# Mutating a minibinder against ribosomal protein S12

The target is 40S ribosomal protein S12 from Pancrustacea.

Target sequence: MSDVEGDVSVPVAVGGPMDLNTAVQEVLKQALMADGLARGLHEAVKALDKRQALLCLLANNCDEPGYSKLVEALCQEHQIKLLKVDSNKMLGEWAGLCKIDREGKARKVVGCSCVVVTDYGKETQAHDVVNEYFKSKGQ

Starting binder: QNRRRRREYKENIRFFKKLLKEYKRRRKRIEKGGGDSEDDKERLAQLKIFIKAVKRLIKFYKRKLKEVEAEDDDDHQ

The two are predicted to dock like this:
């Protein structure tokens, strides 16, 4: 392997496509615009029960005991792809539970421990990146 | 592998049985207090969905446990 560590020029597509966190944010943005997000535990469980779920995101810092196991078990039962995110504030921001100021910064973020995608909307490169991640995990 | 799966399924059954009792207790408490406010109606609607889901998950894990136990019996033959 001639892996040259001193790289002068790296095209965007060479071995470094859109990273997973950026792709997830774009997937959620497209889903939100298509009214395809179930945001919060109640909506998420409801969507899972109705077999409308295509993807589930769960925050690692969920404050409510038992709810993480409930969501994980429902995803296992329905064979829904599940992604863990580090923070419920981060997930809330990504799911649009915030206000965007003039500088493009999120403000008044409402924490959200669980988001379910029921409609991807426009499928961009980001959608492909997320799918490749799950394929690499044998899903 | 099957030993780990069996332990996992048993732990989930126990956990969700406890969670079911807790959700039923919360429902009874709201109903005893009248249950008439908009917050109470929303909480009852949430609990109805959660209780239904937990009951189904208990059945799901009991079925998975039986499947793993049947695999172990075949391996001992």
């Amino acid at each position: 392997m001639s892996d040259v560590e001193g790289d002068v020029s790296v095209p965007v597509a060479v071995g470094g496509p859109m990273d997973l966190n950026t792709a997830v944010q774009e997937v959620l943005k497209q889903a939100l615009m298509a009214d395809g997000l179930a945001r919060g535990l109640h909506e998420a469980v409801k969507a899972l029960d109705k077999r409308q779920a295509l993807l589930c995101l769960l925050a690692n810092n969920c404050d409510e005991p038992g709810y993480s196991k409930l969501v994980e078990a429902l995803c296992q039962e329905h064979q829904i792809k599940l992604l863990k995110v580090d923070s419920n504030k981060m997930l809330g921001e990504w799911a649009g539970l915030c206000k965007i100021d003039r500088e493009g910064k999120a403000r008044k973020v409402v924490g959200c421990s669980c988001v379910v995608v029921t409609d991807y909307g426009k499928e961009t490169q980001a959608h492909d990146v997320v799918n490749e991640y799950f394929k690499s995990k044998g899903q | 592998q099957n030993r780990r799966r069996r332990r996992e399924y048993k732990e989930n059954i126990r956990f969700f049985k406890k969670l079911l009792k807790e959700y039923k207790r919360r429902r009874k408490r709201i109903e005893k207090g009248g249950g008439d406010s908009e917050d109470d109606k929303e909480r009852l609607a949430q609990l109805k969905i959660f209780i239904k889901a937990v009951k189904r998950l208990i059945k799901f894990y009991k079925r998975k446990l039986k499947e793993v136990e049947a695999e172990d019996d075949d391996d001992h033959q």

Every structure and every effect on binding described here comes from computation, with no experiment behind it.

## Phe50 to Leu, Leu57 to Phe, Phe60 to Tyr

Together, these mutations in the binder's second helix are predicted to diminish binding sharply. In the starting design, Phe50 rests on the target's His42, Val45 and Tyr67, Leu57 on its Ala73, Leu74 and Glu77, and Phe60 on Glu77. The mutant cannot be placed reliably, so the cause is unclear. The starting sequence remains the working design, the base for further mutations.

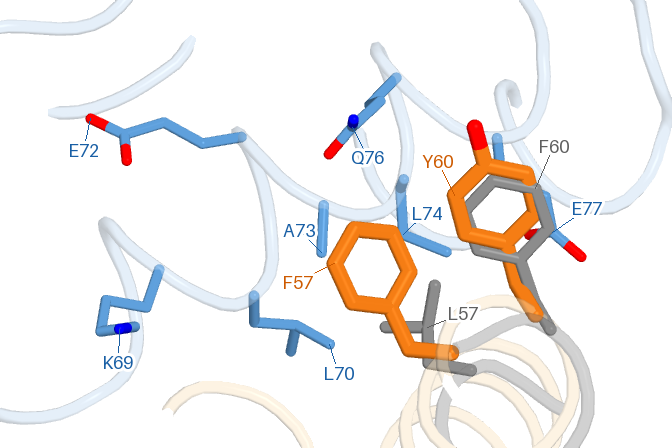
Leu57 to Phe and Phe60 to Tyr, overlaid on the earlier pose near the target's Ala73, Leu74 and Glu77, with old side chains gray, new ones orange and target residues blue. Dashes in these pictures mark polar contacts in a single prediction; the description keeps to bonds found in a majority of the models.

## Phe50 to Ile, Arg56 to Ala

This second-helix pair leaves predicted binding about level, but the binder sits differently. Its Ile50 now meets the target's Ala73, Leu74 and Glu77. Arg56 had salt bridges to the target's Asp49 and Glu77 and a hydrogen bond to His78, whereas alanine only grazes Pro65. The shifted pose says little about whether the original contacts are dispensable, and neither mutation is kept.

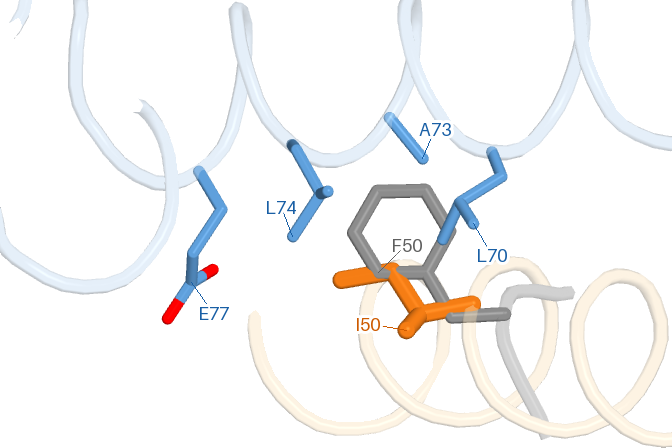
Phe50 to Ile, with the old binder overlaid on the new pose beside the target's Leu70, Ala73, Leu74 and Glu77.

## Asn12 to Lys, Ile49 to Leu, Leu57 to Ala

Little change in binding is predicted for this mutant, and it is set aside. On the binder's first helix, position 12 loses its hydrogen bond to the target's Lys69. On the second, Leu49 adds the target's Val45 to existing contacts with His42 and Lys46. The binder's small Ala57 hardly reaches the target, but its Ala53 and Val54 settle onto the target's Leu70, perhaps compensating.

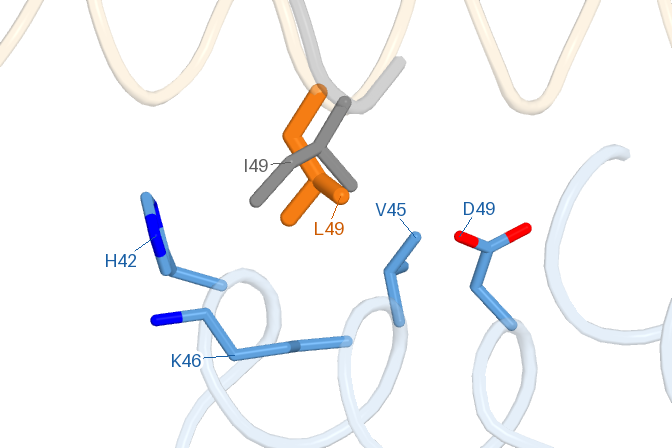
Ile49 to Leu beside the target's His42, Val45, Lys46 and Asp49.

## Phe15 to Thr, Arg56 to His, Leu57 to Tyr

These mutations are predicted to diminish binding severely, and are dropped. They remove a first-helix ring that lies against the target's Gly66 and Lys69, replace the binder's salt-bridging Arg56 with a shorter, mostly neutral residue, and enlarge position 57. No trustworthy pose emerges to tell these effects apart.

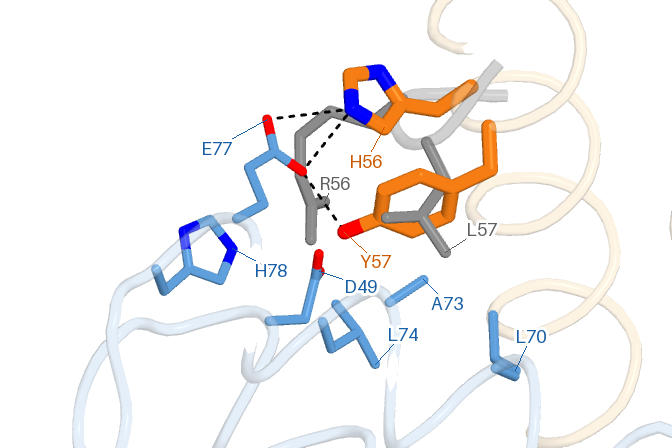
Arg56 to His and Leu57 to Tyr, shown with the target's Asp49, Leu74, Glu77 and His78.

## Arg26 to Val, Gln46 to Tyr

Predicted binding holds steady, and the working design stays. The binder's first-helix Arg26 only brushes the target's Tyr67, and valine has no lasting contact. On the second helix, Tyr46 leans on the target's His42 as glutamine did, while the binder's Ile49 loses touch with that histidine.

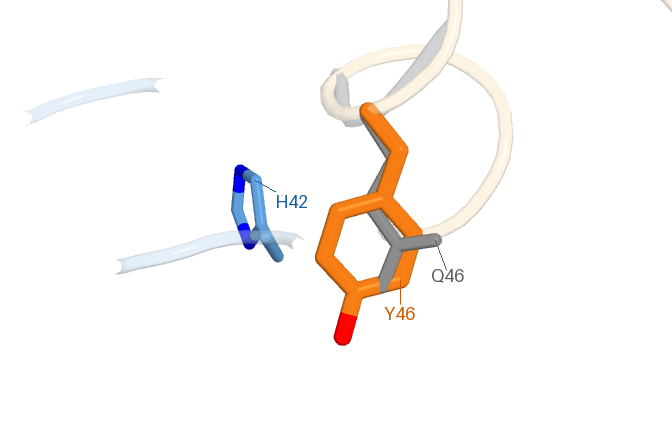
Gln46 to Tyr next to the target's His42.

## Leu19 to Lys, Ala45 to Leu, Phe50 to Trp

This combination is predicted to diminish binding and is not kept. Binder positions 19, on the first helix, and 45, on the second, lose faint contacts with the target's Gly66 and His42, respectively. Trp50 holds on to the target's Val45 and Tyr67 but leaves His42. The binder's Gln46 gains a hydrogen bond to His42, yet its Tyr23 and Ile49 lose packing, so the larger ring may disturb its neighbours.

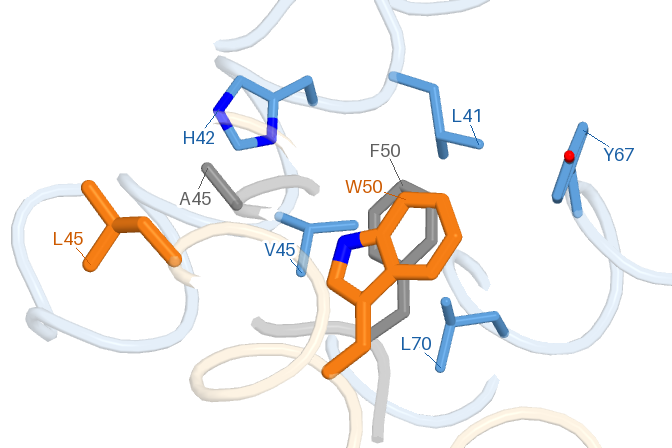
Phe50 to Trp and Ala45 to Leu near the target's His42, Val45 and Tyr67.

## Phe16 to Glu, Tyr61 to Phe

A steep fall in predicted binding rules this pair out, and no dependable pose is found. The binder's first-helix Phe16 covers the target's Lys69, Leu70 and Ala73, a largely greasy surface where burying a charge would probably be costly. Second-helix Tyr61 also loses the hydroxyl that bonds to the target's Gln76, so either mutation could be responsible.

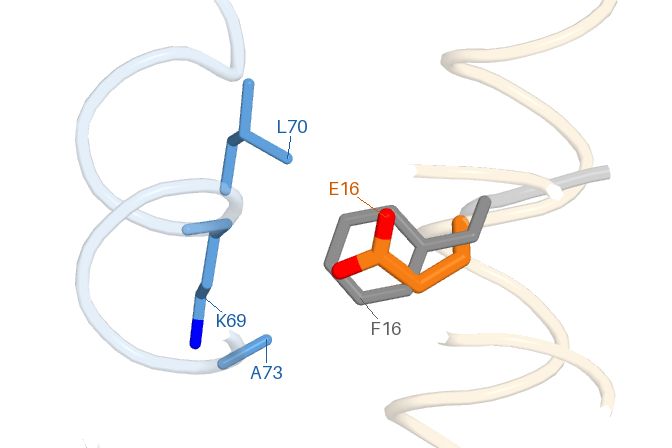
Phe16 to Glu, shown with the target's Lys69, Leu70 and Ala73.

## Ile49 to Thr, Leu57 to Ile

These second-helix mutations are predicted to boost binding, and the mutant becomes the working design. Threonine offers both a hydroxyl and a methyl group: the binder's Thr49 hydrogen-bonds to the target's His42 while packing against His42, Val45 and Lys46. Ile57 keeps leucine's partners, the target's Ala73, Leu74 and Glu77.

Elsewhere, the binder's Ala53 and Val54 reach the target's Leu70, and its Arg26 forms a salt bridge with Glu64. The fit seems closer overall, though neither mutation can take the credit alone.

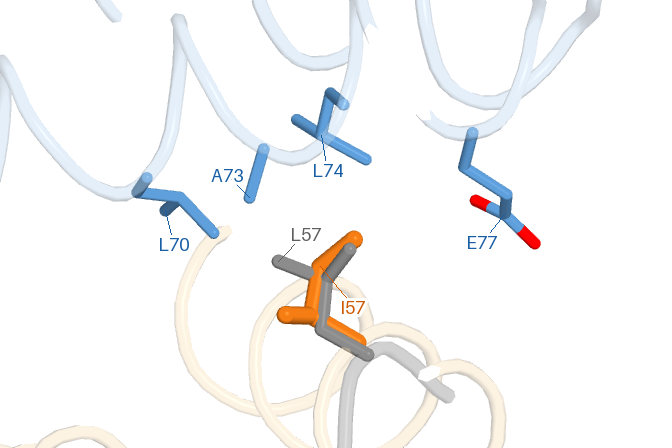
Leu57 to Ile among the target's Leu70, Ala73, Leu74 and Glu77.

## Ala45 to Asp, Gln46 to Glu

Adding these acids to the second helix makes little difference to predicted binding, so they are not adopted. The binder's Asp45 packs against the target's His42 and pairs with its Lys46, while Glu46 keeps glutamine's contact with His42. An exposed salt bridge may barely repay the cost of shedding water.

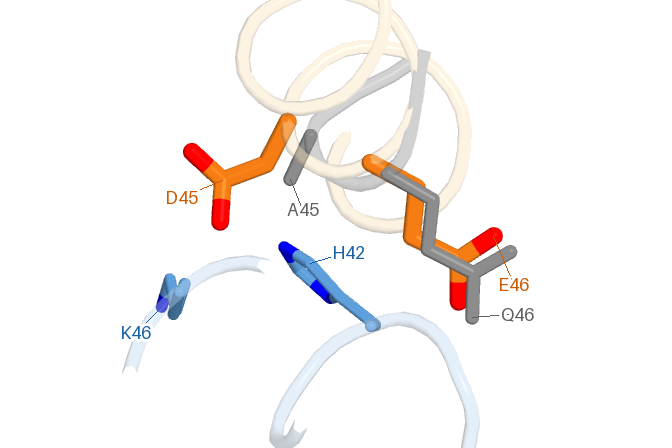
Ala45 to Asp and Gln46 to Glu beside the target's His42 and Lys46.

## Lys21 to Arg, Gln46 to Glu

Binding is predicted to stay much the same, and so does the working design. Neither basic residue at first-helix position 21 holds a contact with the target, and the binder's Glu46 again simply rests on the target's His42.

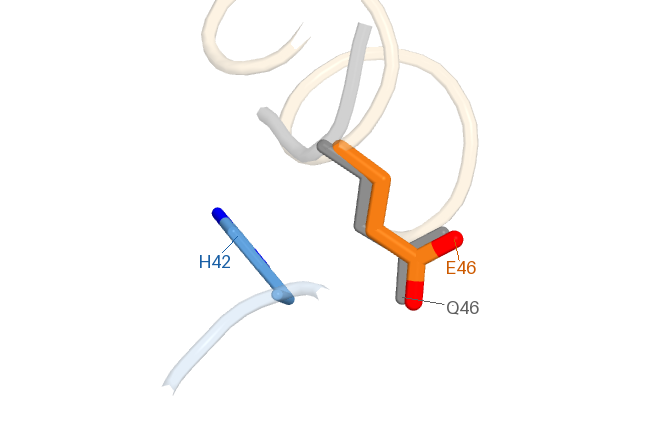
Gln46 to Glu against the target's His42.

## Phe15 to Leu, Arg56 to Tyr, Ile57 to Val

This mutant is predicted to diminish binding greatly and is discarded. The binder's Leu15 keeps the target's Lys69 but misses Gly66, and the shorter Val57 no longer reaches Glu77. The binder's Tyr56 hydrogen-bonds to the target's Arg51 and Glu77, and avoids the like-charge pairing that arginine had with Arg51. However, it gives up the salt bridges to Asp49 and Glu77, which may matter more in this pose.

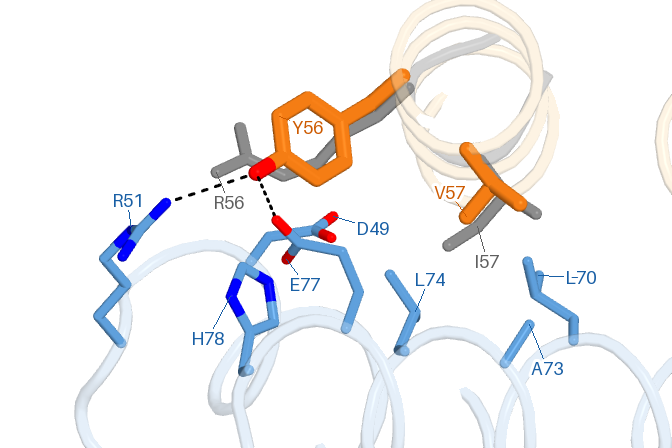
Arg56 to Tyr and Ile57 to Val near the target's Asp49, Arg51, Leu74, Glu77 and His78.

## Val54 to Thr, Asp72 to Leu

Predicted binding hardly moves with this second-helix pair, which is passed over. The binder's more polar Thr54 only skims the target's Leu70, where valine packed against it. Position 72 has no stable target contact before or after.

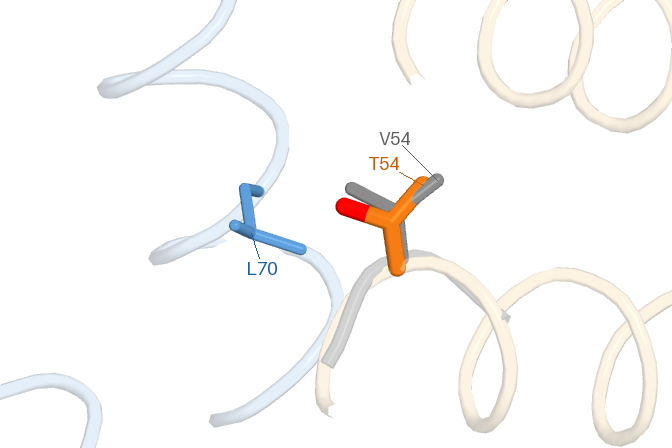
Val54 to Thr beside the target's Leu70.

## Ala45 to Val, Phe50 to Tyr, Ile57 to Arg

A large loss of binding is predicted here, leaving the working design in place. Binder position 45 still only grazes the target's His42. Tyr50 keeps the ring's contacts with the target's Leu41, His42, Val45 and Tyr67, adding a hydrogen bond to the His42 backbone. The binder's Arg57 trades the target's Ala73 for Leu70 and forms a salt bridge with Glu77. The new bonds do not explain the loss, but putting polar groups against hydrophobic surface might.

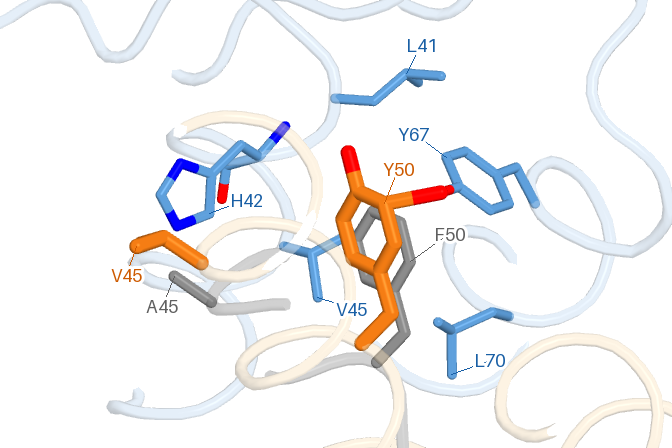
Phe50 to Tyr and Ala45 to Val near the target's Leu41, His42, Val45 and Tyr67.

## Asn12 to Asp, Phe15 to Leu

These first-helix mutations are predicted to diminish binding strongly and are rejected. Binder position 12 only brushes the target's Lys69 either way, while Leu15 again loses Gly66. A flat ring can lie close over glycine's exposed backbone, and every mutant lacking Phe15 has fared badly, although always with other mutations present.

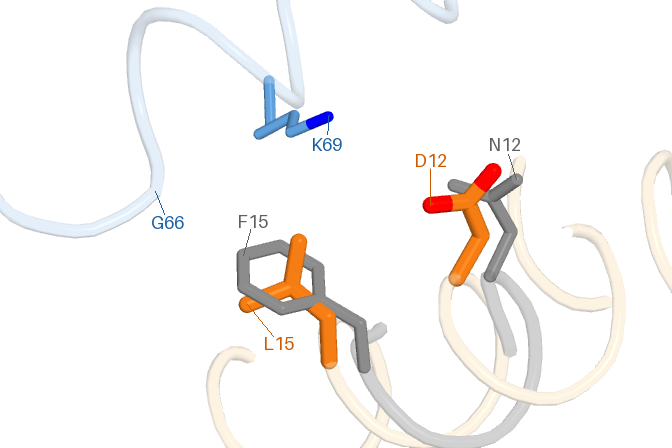
Phe15 to Leu and Asn12 to Asp beside the target's Gly66 and Lys69.

## Arg26 to Met, Asp36 to Glu, Gln46 to Glu

Together these are predicted to boost binding, giving a new working design. The binder's Arg26 had a salt bridge to the target's Glu64 and a hydrogen bond to Tyr67, whereas the flexible, nonpolar Met26 packs on Pro65. Contacts rearrange along this target loop: the binder's Arg43 takes over the salt bridge, Tyr23 leaves Tyr67 to bond with the Pro65 backbone, and Phe50 exchanges His42 for Glu64.

The binder's Glu36 sits in its own loop without a steady target contact, and its Glu46, still on the target's His42, made little difference in earlier mutants. Met26 is thus the likeliest contributor, though it is not tested alone.

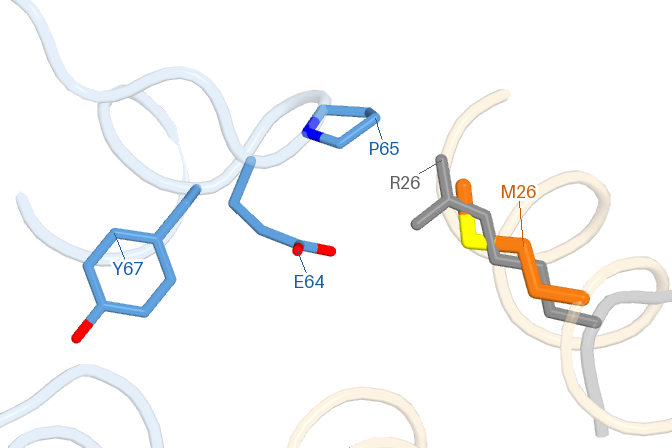
Arg26 to Met beside the target's Glu64, Pro65 and Tyr67.

## Leu19 to Tyr, Tyr23 to Met

This first-helix pair is predicted to diminish binding and is not carried forward. The binder's Tyr19 keeps the target's Gly66 and adds packing and a backbone hydrogen bond at Tyr67. Met23 also touches Tyr67, but cannot make tyrosine's hydrogen bond to Pro65. The binder's Met26, Arg43 and Phe50 all let go of the target's Glu64–Pro65 stretch, which plausibly outweighs the gains.

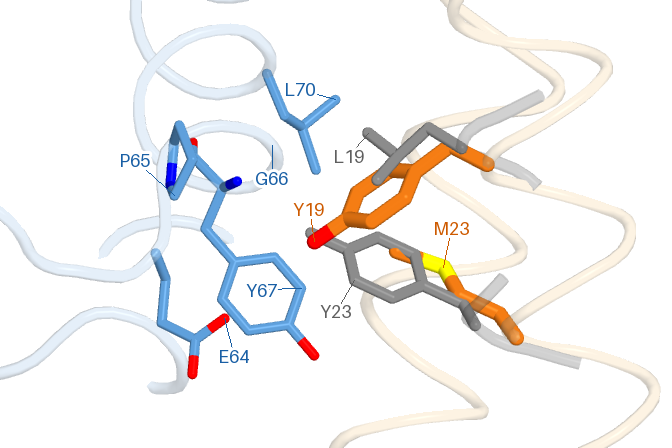
Leu19 to Tyr and Tyr23 to Met along the target's Glu64, Pro65, Gly66 and Tyr67.

## Ala45 to Gly, Phe60 to Gln

Predicted binding drops with these second-helix mutations, so neither stays. The binder's Gly45 still skims the target's His42, and Gln60 still lies against Glu77. Farther away, the binder's Met26 loses the target's Pro65, and Phe50 slips from Glu64 and Tyr67 back to His42. Glycine may loosen the helix, or glutamine may cover less surface than the ring.

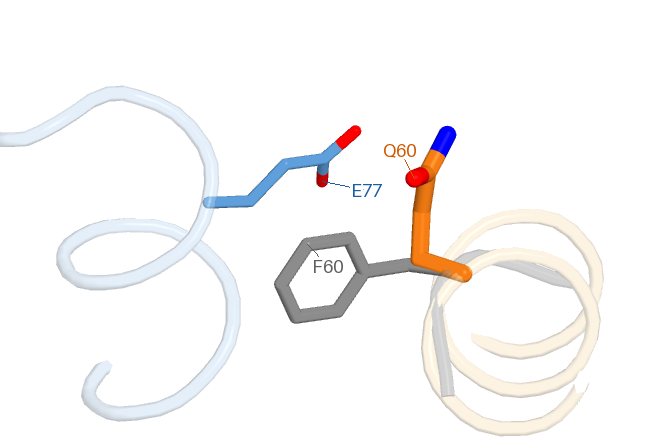
Phe60 to Gln against the target's Glu77.

## Arg6 to Ile, Asp73 to Ala

No real change in binding is predicted, and the working design stands. These positions, near opposite ends of the binder, have no steady target contact in either form. A salt bridge appears between the binder's Lys52 and the target's Asp49, without evident benefit.

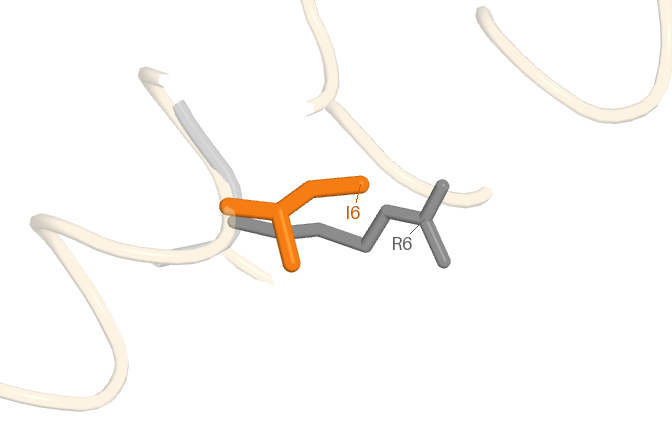
Arg6 to Ile, with no target residue near enough to be drawn.

## The final design

The best design carries Arg26 to Met, Asp36 to Glu, Gln46 to Glu, Ile49 to Thr and Leu57 to Ile. It is predicted to bind far better than the start, with a confidently modelled interface.

Final sequence: QNRRRRREYKENIRFFKKLLKEYKRMRKRIEKGGGESEDDKERLAELKTFIKAVKRIIKFYKRKLKEVEAEDDDDHQ

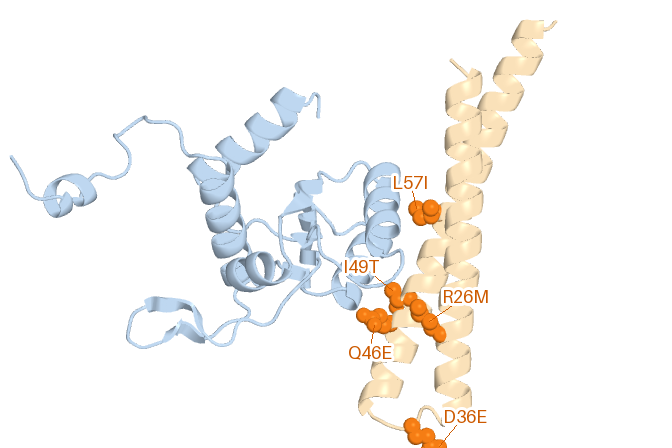
The whole final complex, with the target pale blue, the binder pale orange and the mutated side chains as orange spheres.

## What this target wants

The predictions favor a hydrophobic core with polar contacts around it. On the binder, that means phenylalanine at 15 and 16 over the target's Lys69 and its neighbours, phenylalanine at 50 against Leu41, Val45 and Tyr67, and compact Ala53, Val54 and Ile57 over Leu70, Ala73 and Leu74.

Around that core, they favor the binder's Thr49 bonding to the target's His42, Arg56 bridging Asp49 and Glu77, Phe60 on Glu77 and Tyr61 bonding to Gln76. The target's Glu64–Pro65 loop is best served by the binder's Tyr23, Met26 and Arg43 together.

Since the mutations come in groups, the cautions are tentative. The predictions argue against shrinking the binder's Phe15, putting a charge at 16, enlarging Phe50, placing a ring at 56, or using an aromatic or arginine at 57. An extra hydrogen bond or salt bridge seems worth little if the surrounding packing suffers.